Target, a bacterial Clan AA aspartic protease: MGLVTAKIQLKNPRESSLRPVEVEALADSGAVHLCIPKHVQLQLDLDEIDRKEVTLADGSKKKVPYVGPIEVRFKNRVGFTGALVMGDQTLLGAIPMEDMDLVITPRDRKPDINPESPNIATSIVK

Starting antibody Fv, numbered sequentially along each chain: VH: EVQLVQSGAEVKKPGESLKISCKGSGYISRSMFIGWVRQMPGKGLEWMGIIIVYFSLTRYSPSFQGQVTISADKSITTAYLQWSSLKASDTAMYYCARFDFSKKKVYWGQGTLVTVSS VL: DIVMTQTPLSSPVTLGQPASISCRSSQSLDELLPLTFLSWLQQRPGQPPRLLIYDISNRASGVPDRFSGSGAGTDFTLKISRVEAEDVGVYYCMQASLDSVTFGGGTKVEIK

Co-folded model of the target and the binder:
Amino acid sequence: MGLVTAKIQLKNPRESSLRPVEVEALADSGAVHLCIPKHVQLQLDLDEIDRKEVTLADGSKKKVPYVGPIEVRFKNRVGFTGALVMGDQTLLGAIPMEDMDLVITPRDRKPDINPESPNIATSIVK
Amino acid sequence: EVQLVQSGAEVKKPGESLKISCKGSGYISRSMFIGWVRQMPGKGLEWMGIIIVYFSLTRYSPSFQGQVTISADKSITTAYLQWSSLKASDTAMYYCARFDFSKKKVYWGQGTLVTVSS
Amino acid sequence: DIVMTQTPLSSPVTLGQPASISCRSSQSLDELLPLTFLSWLQQRPGQPPRLLIYDISNRASGVPDRFSGSGAGTDFTLKISRVEAEDVGVYYCMQASLDSVTFGGGTKVEIK
């Protein structure tokens, strides 16, 4: 599976004075959650709300912070979610994609707005 | 399908407290926005405020700030509207509505009639 | 806050004739897109509001094609091409954003 990226905006909805952060996120159908690097957490002043266990590539297990709330924007879509704090690159997992009604199209290999969404006549939904 | 089920009608006296509920169907979304709307008898729709259920992140209309409390219990996908001391002028129909800002749609609950009379 | 001004307040119409309802926002919604949207709601007597038109011009599920929405900027219009008895009720425009939701004052459509 090739690498698919999307430019998204992340914002801390509890801190209106903080500017949104624009990041290139890797769309990763193998990931469940939004994942962000530590520096993004610090830049957005995001609070830890939970800790979650993840399995690393070498098979070892680690508990990482789960932070939020985070306002995520992509094109004309917005969603609210938390994020795991791990790694060096933002990963856009299944939960934020589902919340924003996004899909990865095989032809374009990019996340995009679900074609069954409001920009398409309801008679062609599904 | 999105469904919102509100608690039943209430008949109360001035000075009593009240908490009414709005339960959403299905999986709890981190982007579940529930708004509250008042409609006084014979009048139009008035925005009261909104909550993101999962995070309990609440925003009030300036007209209703300090007049009511909006809260949520994410474990049962439910939002609440609460008065500490009802007034006769609180007699109205109260609707909850789910806002989907990505699909730009709104889904309405059936309404809860609150009657406050001395 | 965005103010939504709706006209007329009352629209008595003859069965089968058109009705047109206007909604004006205090500031342009074009500059707030894509996170702001304009909807039209129908409230039949004794019923909760019902989504009629979403995002200016899209009919909600089950809404007959005699209803159409249009507009941009500050000016938005709901049209009913041929009013039927079941269309009696109050129609509201609604602006919604993450920061605020505002309603027009409503337009009562009735059969004369």

All structures and outcomes here were computed predictions, not laboratory measurements.

The first trial, heavy-chain R30Y in CDR-H1, left predicted affinity about the same. Arginine had hydrogen-bonded to target Y66 and rested against T81. In a shifted pose, tyrosine bonded to target K52 and lay against Y66 and I95, apparently an even exchange. The starting design remained the parent sequence.

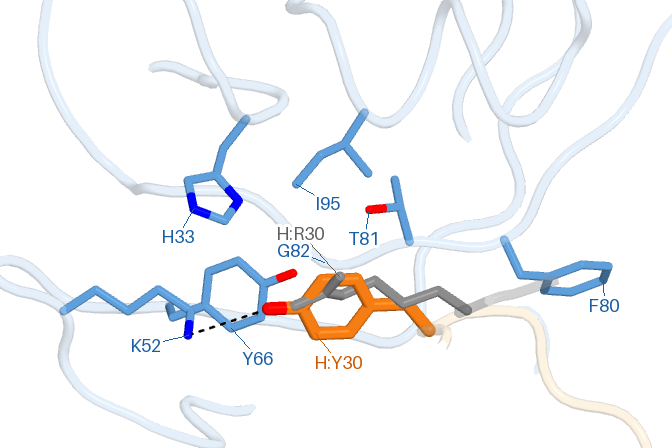
Heavy-chain R30Y near target K52, Y66, T81 and I95, with the old side chain gray, the new one orange and target residues blue. Each close-up shows one of several predicted models, with close polar atoms joined by dashes; a bond that most other predictions lack is treated as absent in the text.

Heavy-chain R30K also made no appreciable difference to predicted binding. Lysine gave up the hydrogen bond but touched target Y66 and T81, suggesting that the bond was dispensable. Arginine was retained.

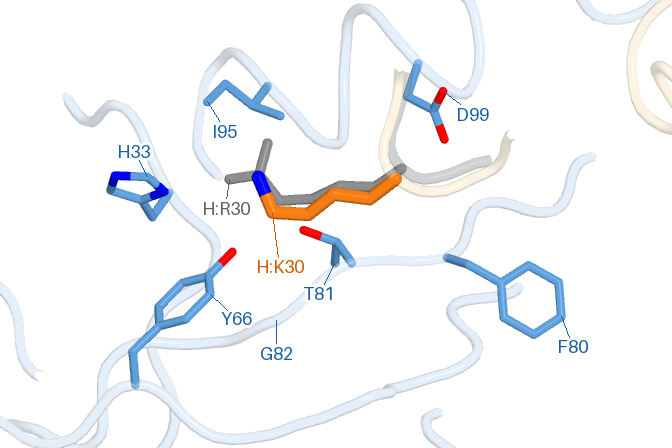
Heavy-chain R30K beside target Y66, T81 and I95.

Heavy-chain S31Y and F55I together decreased predicted affinity sharply and were dropped. In the parent sequence, the serine hydrogen-bonded to the backbone of target F80, while the phenylalanine covered target P69, F80 and T81. The variant could not be placed reliably, so neither added bulk nor the missing ring could be singled out.

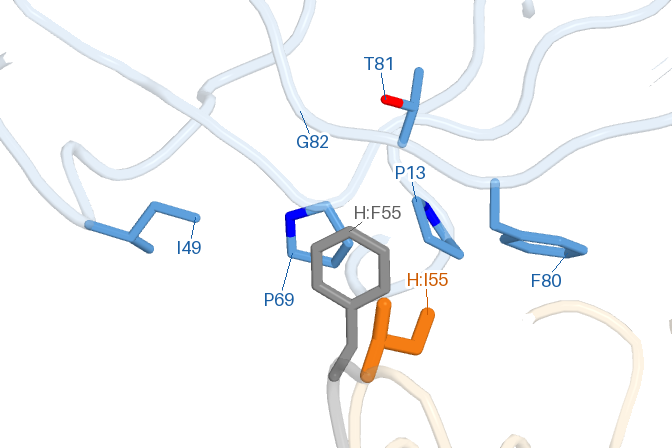
Heavy-chain F55I among target I49, P69, F80 and T81.

With heavy-chain I52L in CDR-H2, the antibody was predicted to bind far better. Both isomers touched target F80, and nearby heavy-chain F55 lost its contact with that ring. Moving the branch point away from the backbone may have eased the fit, but the contacts alone did not explain so large a gain. The mutation entered the parent sequence.

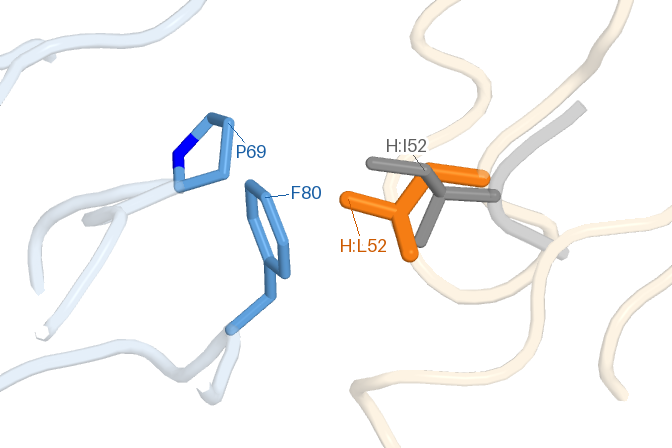
Heavy-chain I52L beside target P69 and F80.

The next trial combined heavy-chain L52N and R59E, and predicted affinity fell steeply. Asparagine only grazed target F80, and glutamate lost the arginine's hydrogen bond to the backbone of target P13, although heavy-chain F55 regained contact with target F80. A polar amide is a poor partner for a phenyl ring, and a carboxylate cannot donate to a backbone carbonyl, so either mutation could have contributed. Neither was kept.

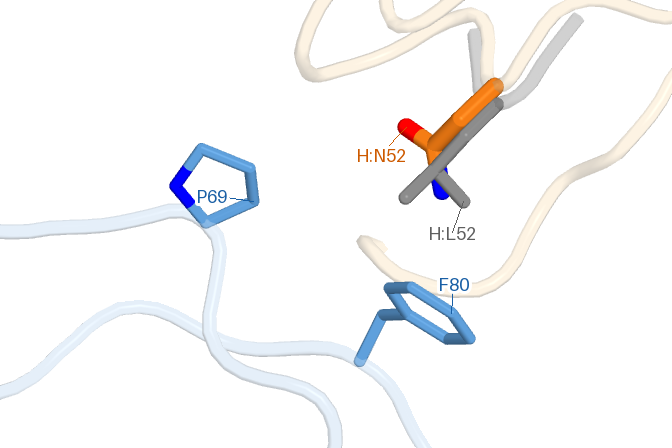
Heavy-chain L52N beside target P69 and F80.

Heavy-chain F33L increased predicted affinity and was carried forward. Phenylalanine had pressed against target F80, whereas leucine scarcely reached it, and light-chain P34 gained a contact with target N76. The smaller CDR-H1 side chain may have let the surrounding loops settle more comfortably.

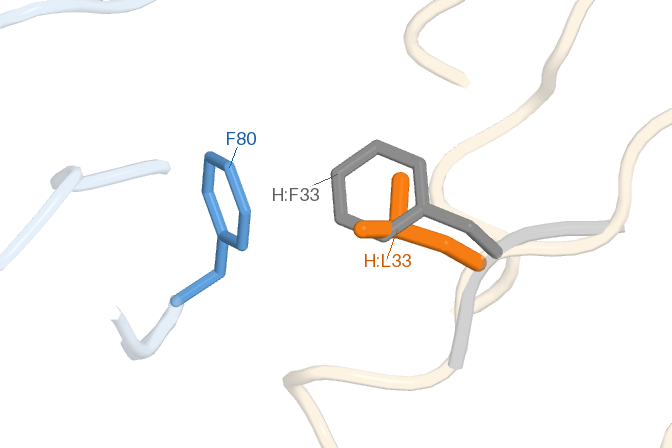
Heavy-chain F33L next to target F80.

Pairing heavy-chain S102G in CDR-H3 with light-chain L35R in CDR-L1 left predicted affinity essentially unchanged. Serine had hydrogen-bonded to the backbone of target V78; glycine used its own backbone to bond with target R77 and V78. Arginine exchanged leucine's contact with target R73 for a salt bridge to target E71. The new polar contacts brought no net benefit, and the parent sequence stood.

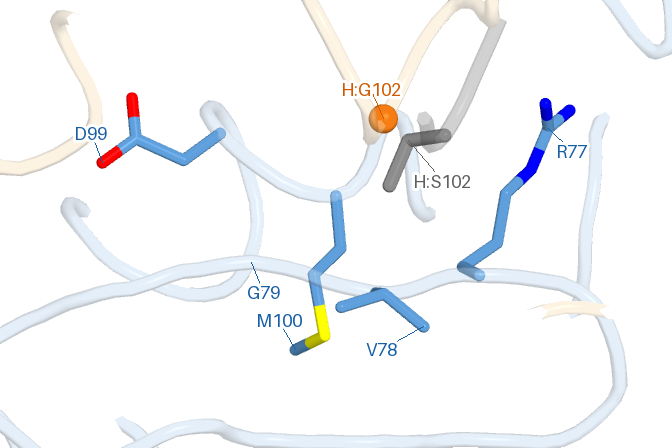
Heavy-chain S102G near target R77, V78 and G79.

A variant carrying heavy-chain F55L and L57Q was predicted to bind far worse and was set aside. The phenylalanine had spanned target I49, G68, P69, T81 and G82, and the leucine had leaned on target P13 and R14. No dependable pose emerged. Loss of nonpolar coverage by CDR-H2 was a plausible cause, though it could not be divided between the mutations.

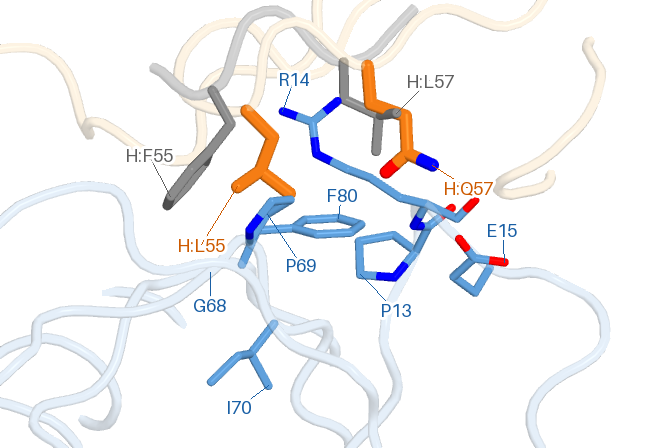
Heavy-chain F55L and L57Q, laid onto the parent sequence's pose, near target P13, R14, P69 and F80.

Heavy-chain L52W with F55V likewise produced a large decrease in predicted affinity and was discarded. The binding geometry was again uncertain. Tryptophan may have been too large for leucine's place against target F80, while valine may have been too short to cover the surface around target P69 and T81.

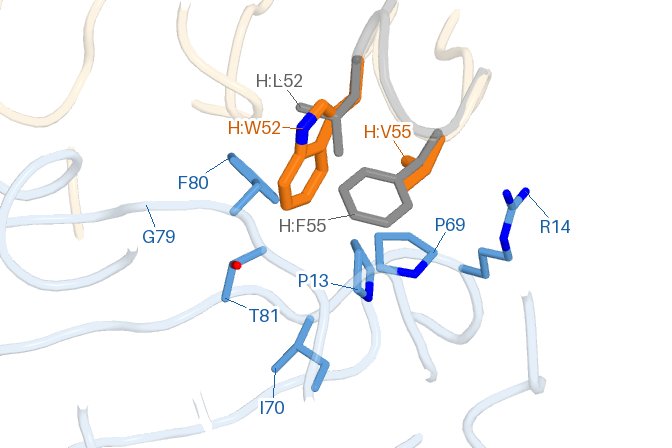
Heavy-chain L52W and F55V, laid onto the parent sequence's pose, near target P69, F80 and T81.

When heavy-chain S102Y accompanied light-chain P34D, predicted affinity decreased. Tyrosine lay across target R77, V78 and M100 and bonded to R77 through its backbone, but serine's bond to the target V78 backbone was gone. Aspartate traded proline's contact with target N76 for a salt bridge to R73. The added contacts may not have repaid the lost bond or the cost of desolvating a charge, and the pair was rejected.

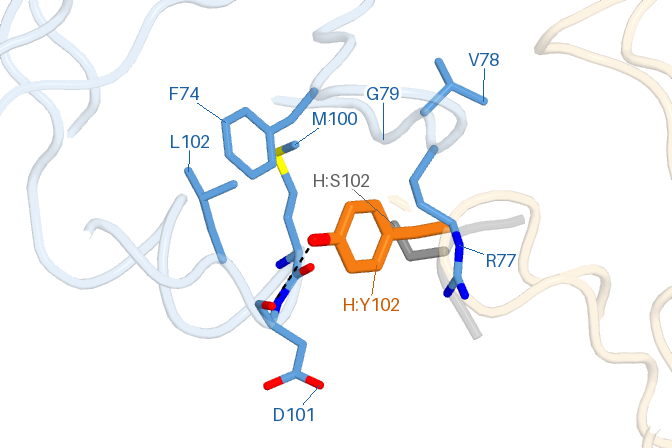
Heavy-chain S102Y among target R77, V78 and M100.

Heavy-chain F55M, tested alone, greatly decreased predicted affinity. Methionine preserved the backbone hydrogen bond to target R14 and contacts with G68, P69 and T81, but missed I49 and G82. Heavy-chain R30 also disengaged from target Y66 and T81. A flexible hydrophobic chain apparently could not replace a broad, rigid ring, consistent with the paired trials that put isoleucine, leucine or valine here. Phenylalanine stayed.

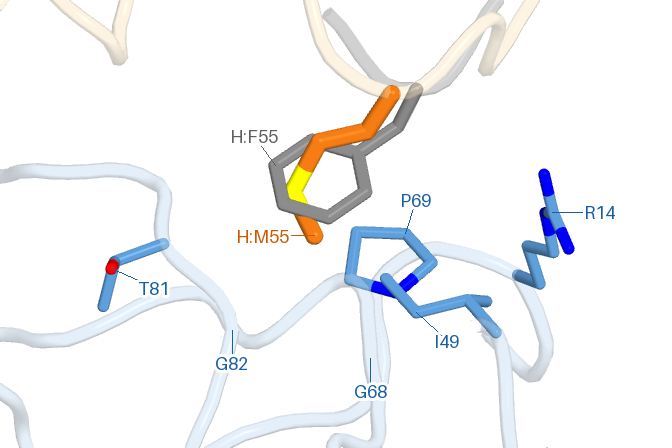
Heavy-chain F55M among target R14, I49, P69, T81 and G82.

Heavy-chain S102N and light-chain P34Q yielded an antibody predicted to bind better. Asparagine kept the hydrogen bond to the target V78 backbone and added packing against R77 and V78, whereas glutamine left target N76 and found no lasting partner. Elsewhere, heavy-chain R30 exchanged target Y66 for I95, and heavy-chain F55 exchanged target G68 for F80. Asparagine's combination of bonding and packing offered one explanation, but neither mutation was isolated. Both joined the parent sequence.

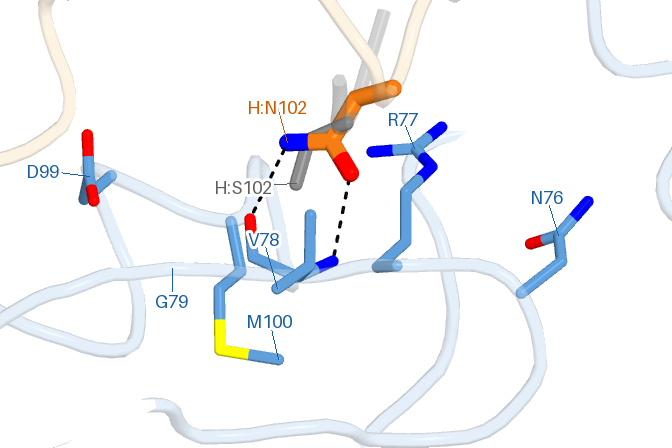
Heavy-chain S102N near target N76, R77 and V78.

Predicted affinity held roughly steady with light-chain L35D, which was not adopted. Leucine's packing against target R73 and V78 gave way to a salt bridge with R73. As in the earlier pair that placed arginine here, an ion pair seemed to offer no advantage over nonpolar contact.

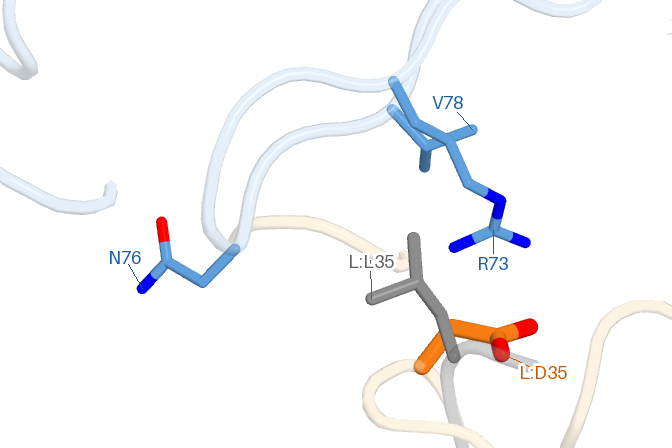
Light-chain L35D beside target R73, N76 and V78.

Combining heavy-chain N102H with light-chain L98S in CDR-L3 lowered predicted affinity substantially. The antibody shifted on the target, and histidine engaged target D99 and A121 in place of R77 and V78. Serine still touched target F80, though it offered less nonpolar surface than leucine. Either leaving the target strand or thinning the cover over its ring could have been costly, and neither mutation was retained.

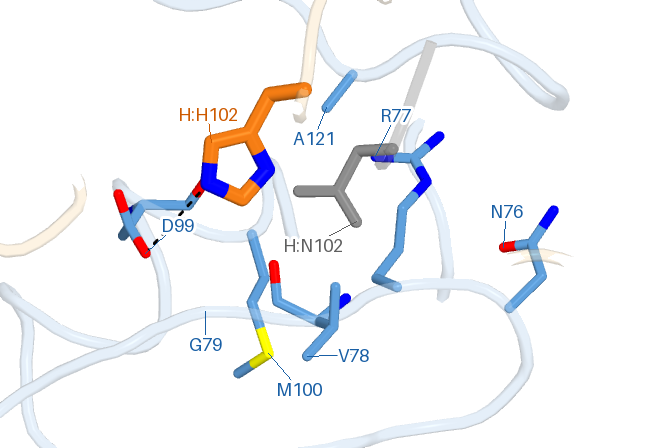
Heavy-chain N102H near target R77, V78, D99 and A121.

Light-chain E31D was predicted to bind about as well as the parent sequence. Neither acid made a persistent contact with the target, which probably explained why shortening the side chain mattered little. Glutamate remained.

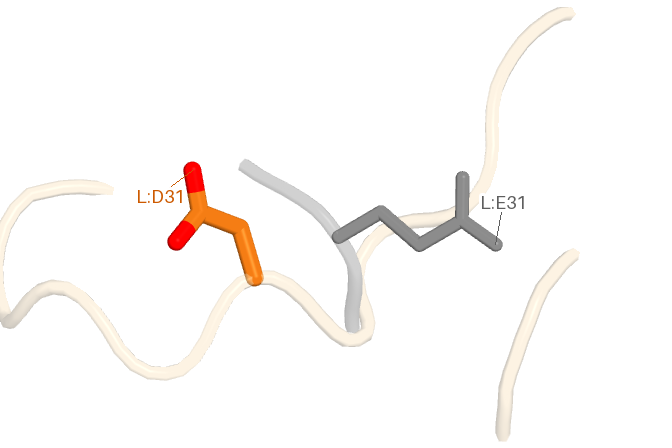
Light-chain E31D, with the old binder laid onto the new pose and no target residue close enough to draw.

Heavy-chain S31Y on its own caused a large drop in predicted affinity. Serine had hydrogen-bonded to both target D99 and the backbone of target F80; tyrosine merely rested against F80. A new salt bridge from heavy-chain R30 to target D99 did not compensate. The site appeared to need a hydroxyl close to the main chain, and serine was kept.

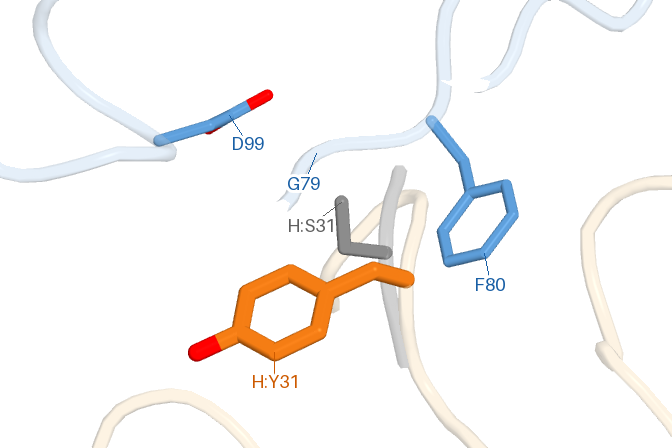
Heavy-chain S31Y beside target G79, F80 and D99.

With heavy-chain L52I and R59N, the antibody was predicted to bind worse. Isoleucine still met target F80, but the shorter asparagine lost arginine's bond to the target P13 backbone. Heavy-chain F55 also lost target I49, while light-chain L35 gained target N76. The result agreed with the earlier preference for leucine over isoleucine, leaving the cost of R59N unresolved. Neither was carried forward.

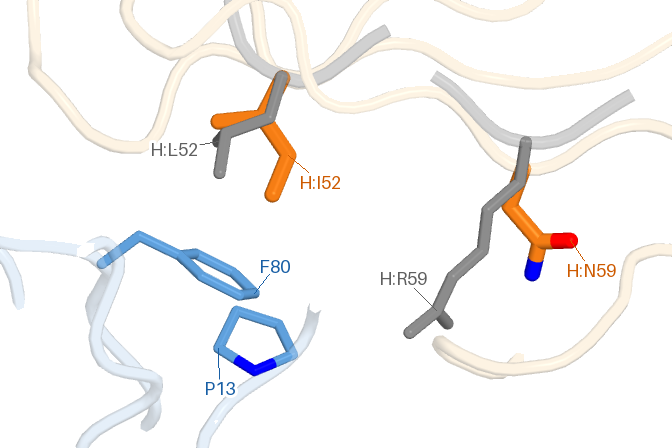
Heavy-chain L52I and R59N near target P13 and F80.

The best design of the series carried heavy-chain F33L, I52L and S102N with light-chain P34Q. It had a confidently modelled interface and was predicted to bind far better than the starting antibody.

Final sequence: VH: EVQLVQSGAEVKKPGESLKISCKGSGYISRSMLIGWVRQMPGKGLEWMGIILVYFSLTRYSPSFQGQVTISADKSITTAYLQWSSLKASDTAMYYCARFDFNKKKVYWGQGTLVTVSS VL: DIVMTQTPLSSPVTLGQPASISCRSSQSLDELLQLTFLSWLQQRPGQPPRLLIYDISNRASGVPDRFSGSGAGTDFTLKISRVEAEDVGVYYCMQASLDSVTFGGGTKVEIK

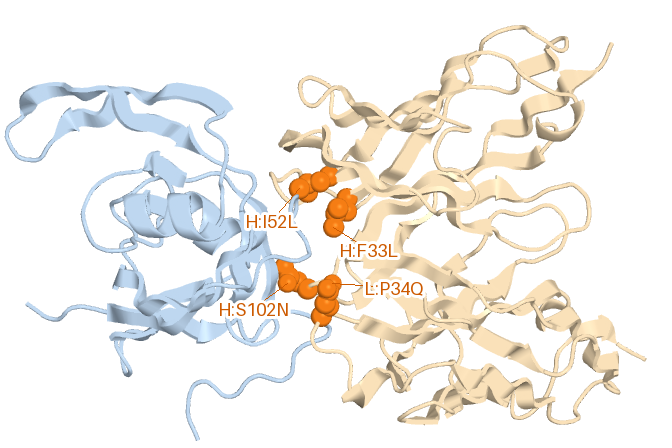
The whole final complex, with the target pale blue, the binder pale orange and side chains that differ from the start as orange spheres.

Overall, the predictions favored a closely fitted nonpolar surface around target F80, with leucine at heavy-chain 52, leucine over phenylalanine at heavy-chain 33, and phenylalanine at heavy-chain 55 reaching across target I49, P69 and T81. They also favored compact polar side chains bonded to the target's strand backbone: serine at heavy-chain 31 for target F80 and, alongside light-chain Q34, asparagine at heavy-chain 102 for target V78. Heavy-chain L57 and R59 at the target P13 loop, and light-chain L98 at target F80, seemed worth preserving, although they were changed only in pairs.

Heavy-chain 30 and light-chain 31 and 35 tolerated the replacements tried, and no variant with a new salt bridge increased predicted affinity. The clearest changes to avoid were removing the ring at heavy-chain 55 and placing a bulky residue at heavy-chain 31. Isoleucine at heavy-chain 52 was also disfavored, as were, on evidence from paired mutations, polar or very large residues there and aromatic ones at heavy-chain 102.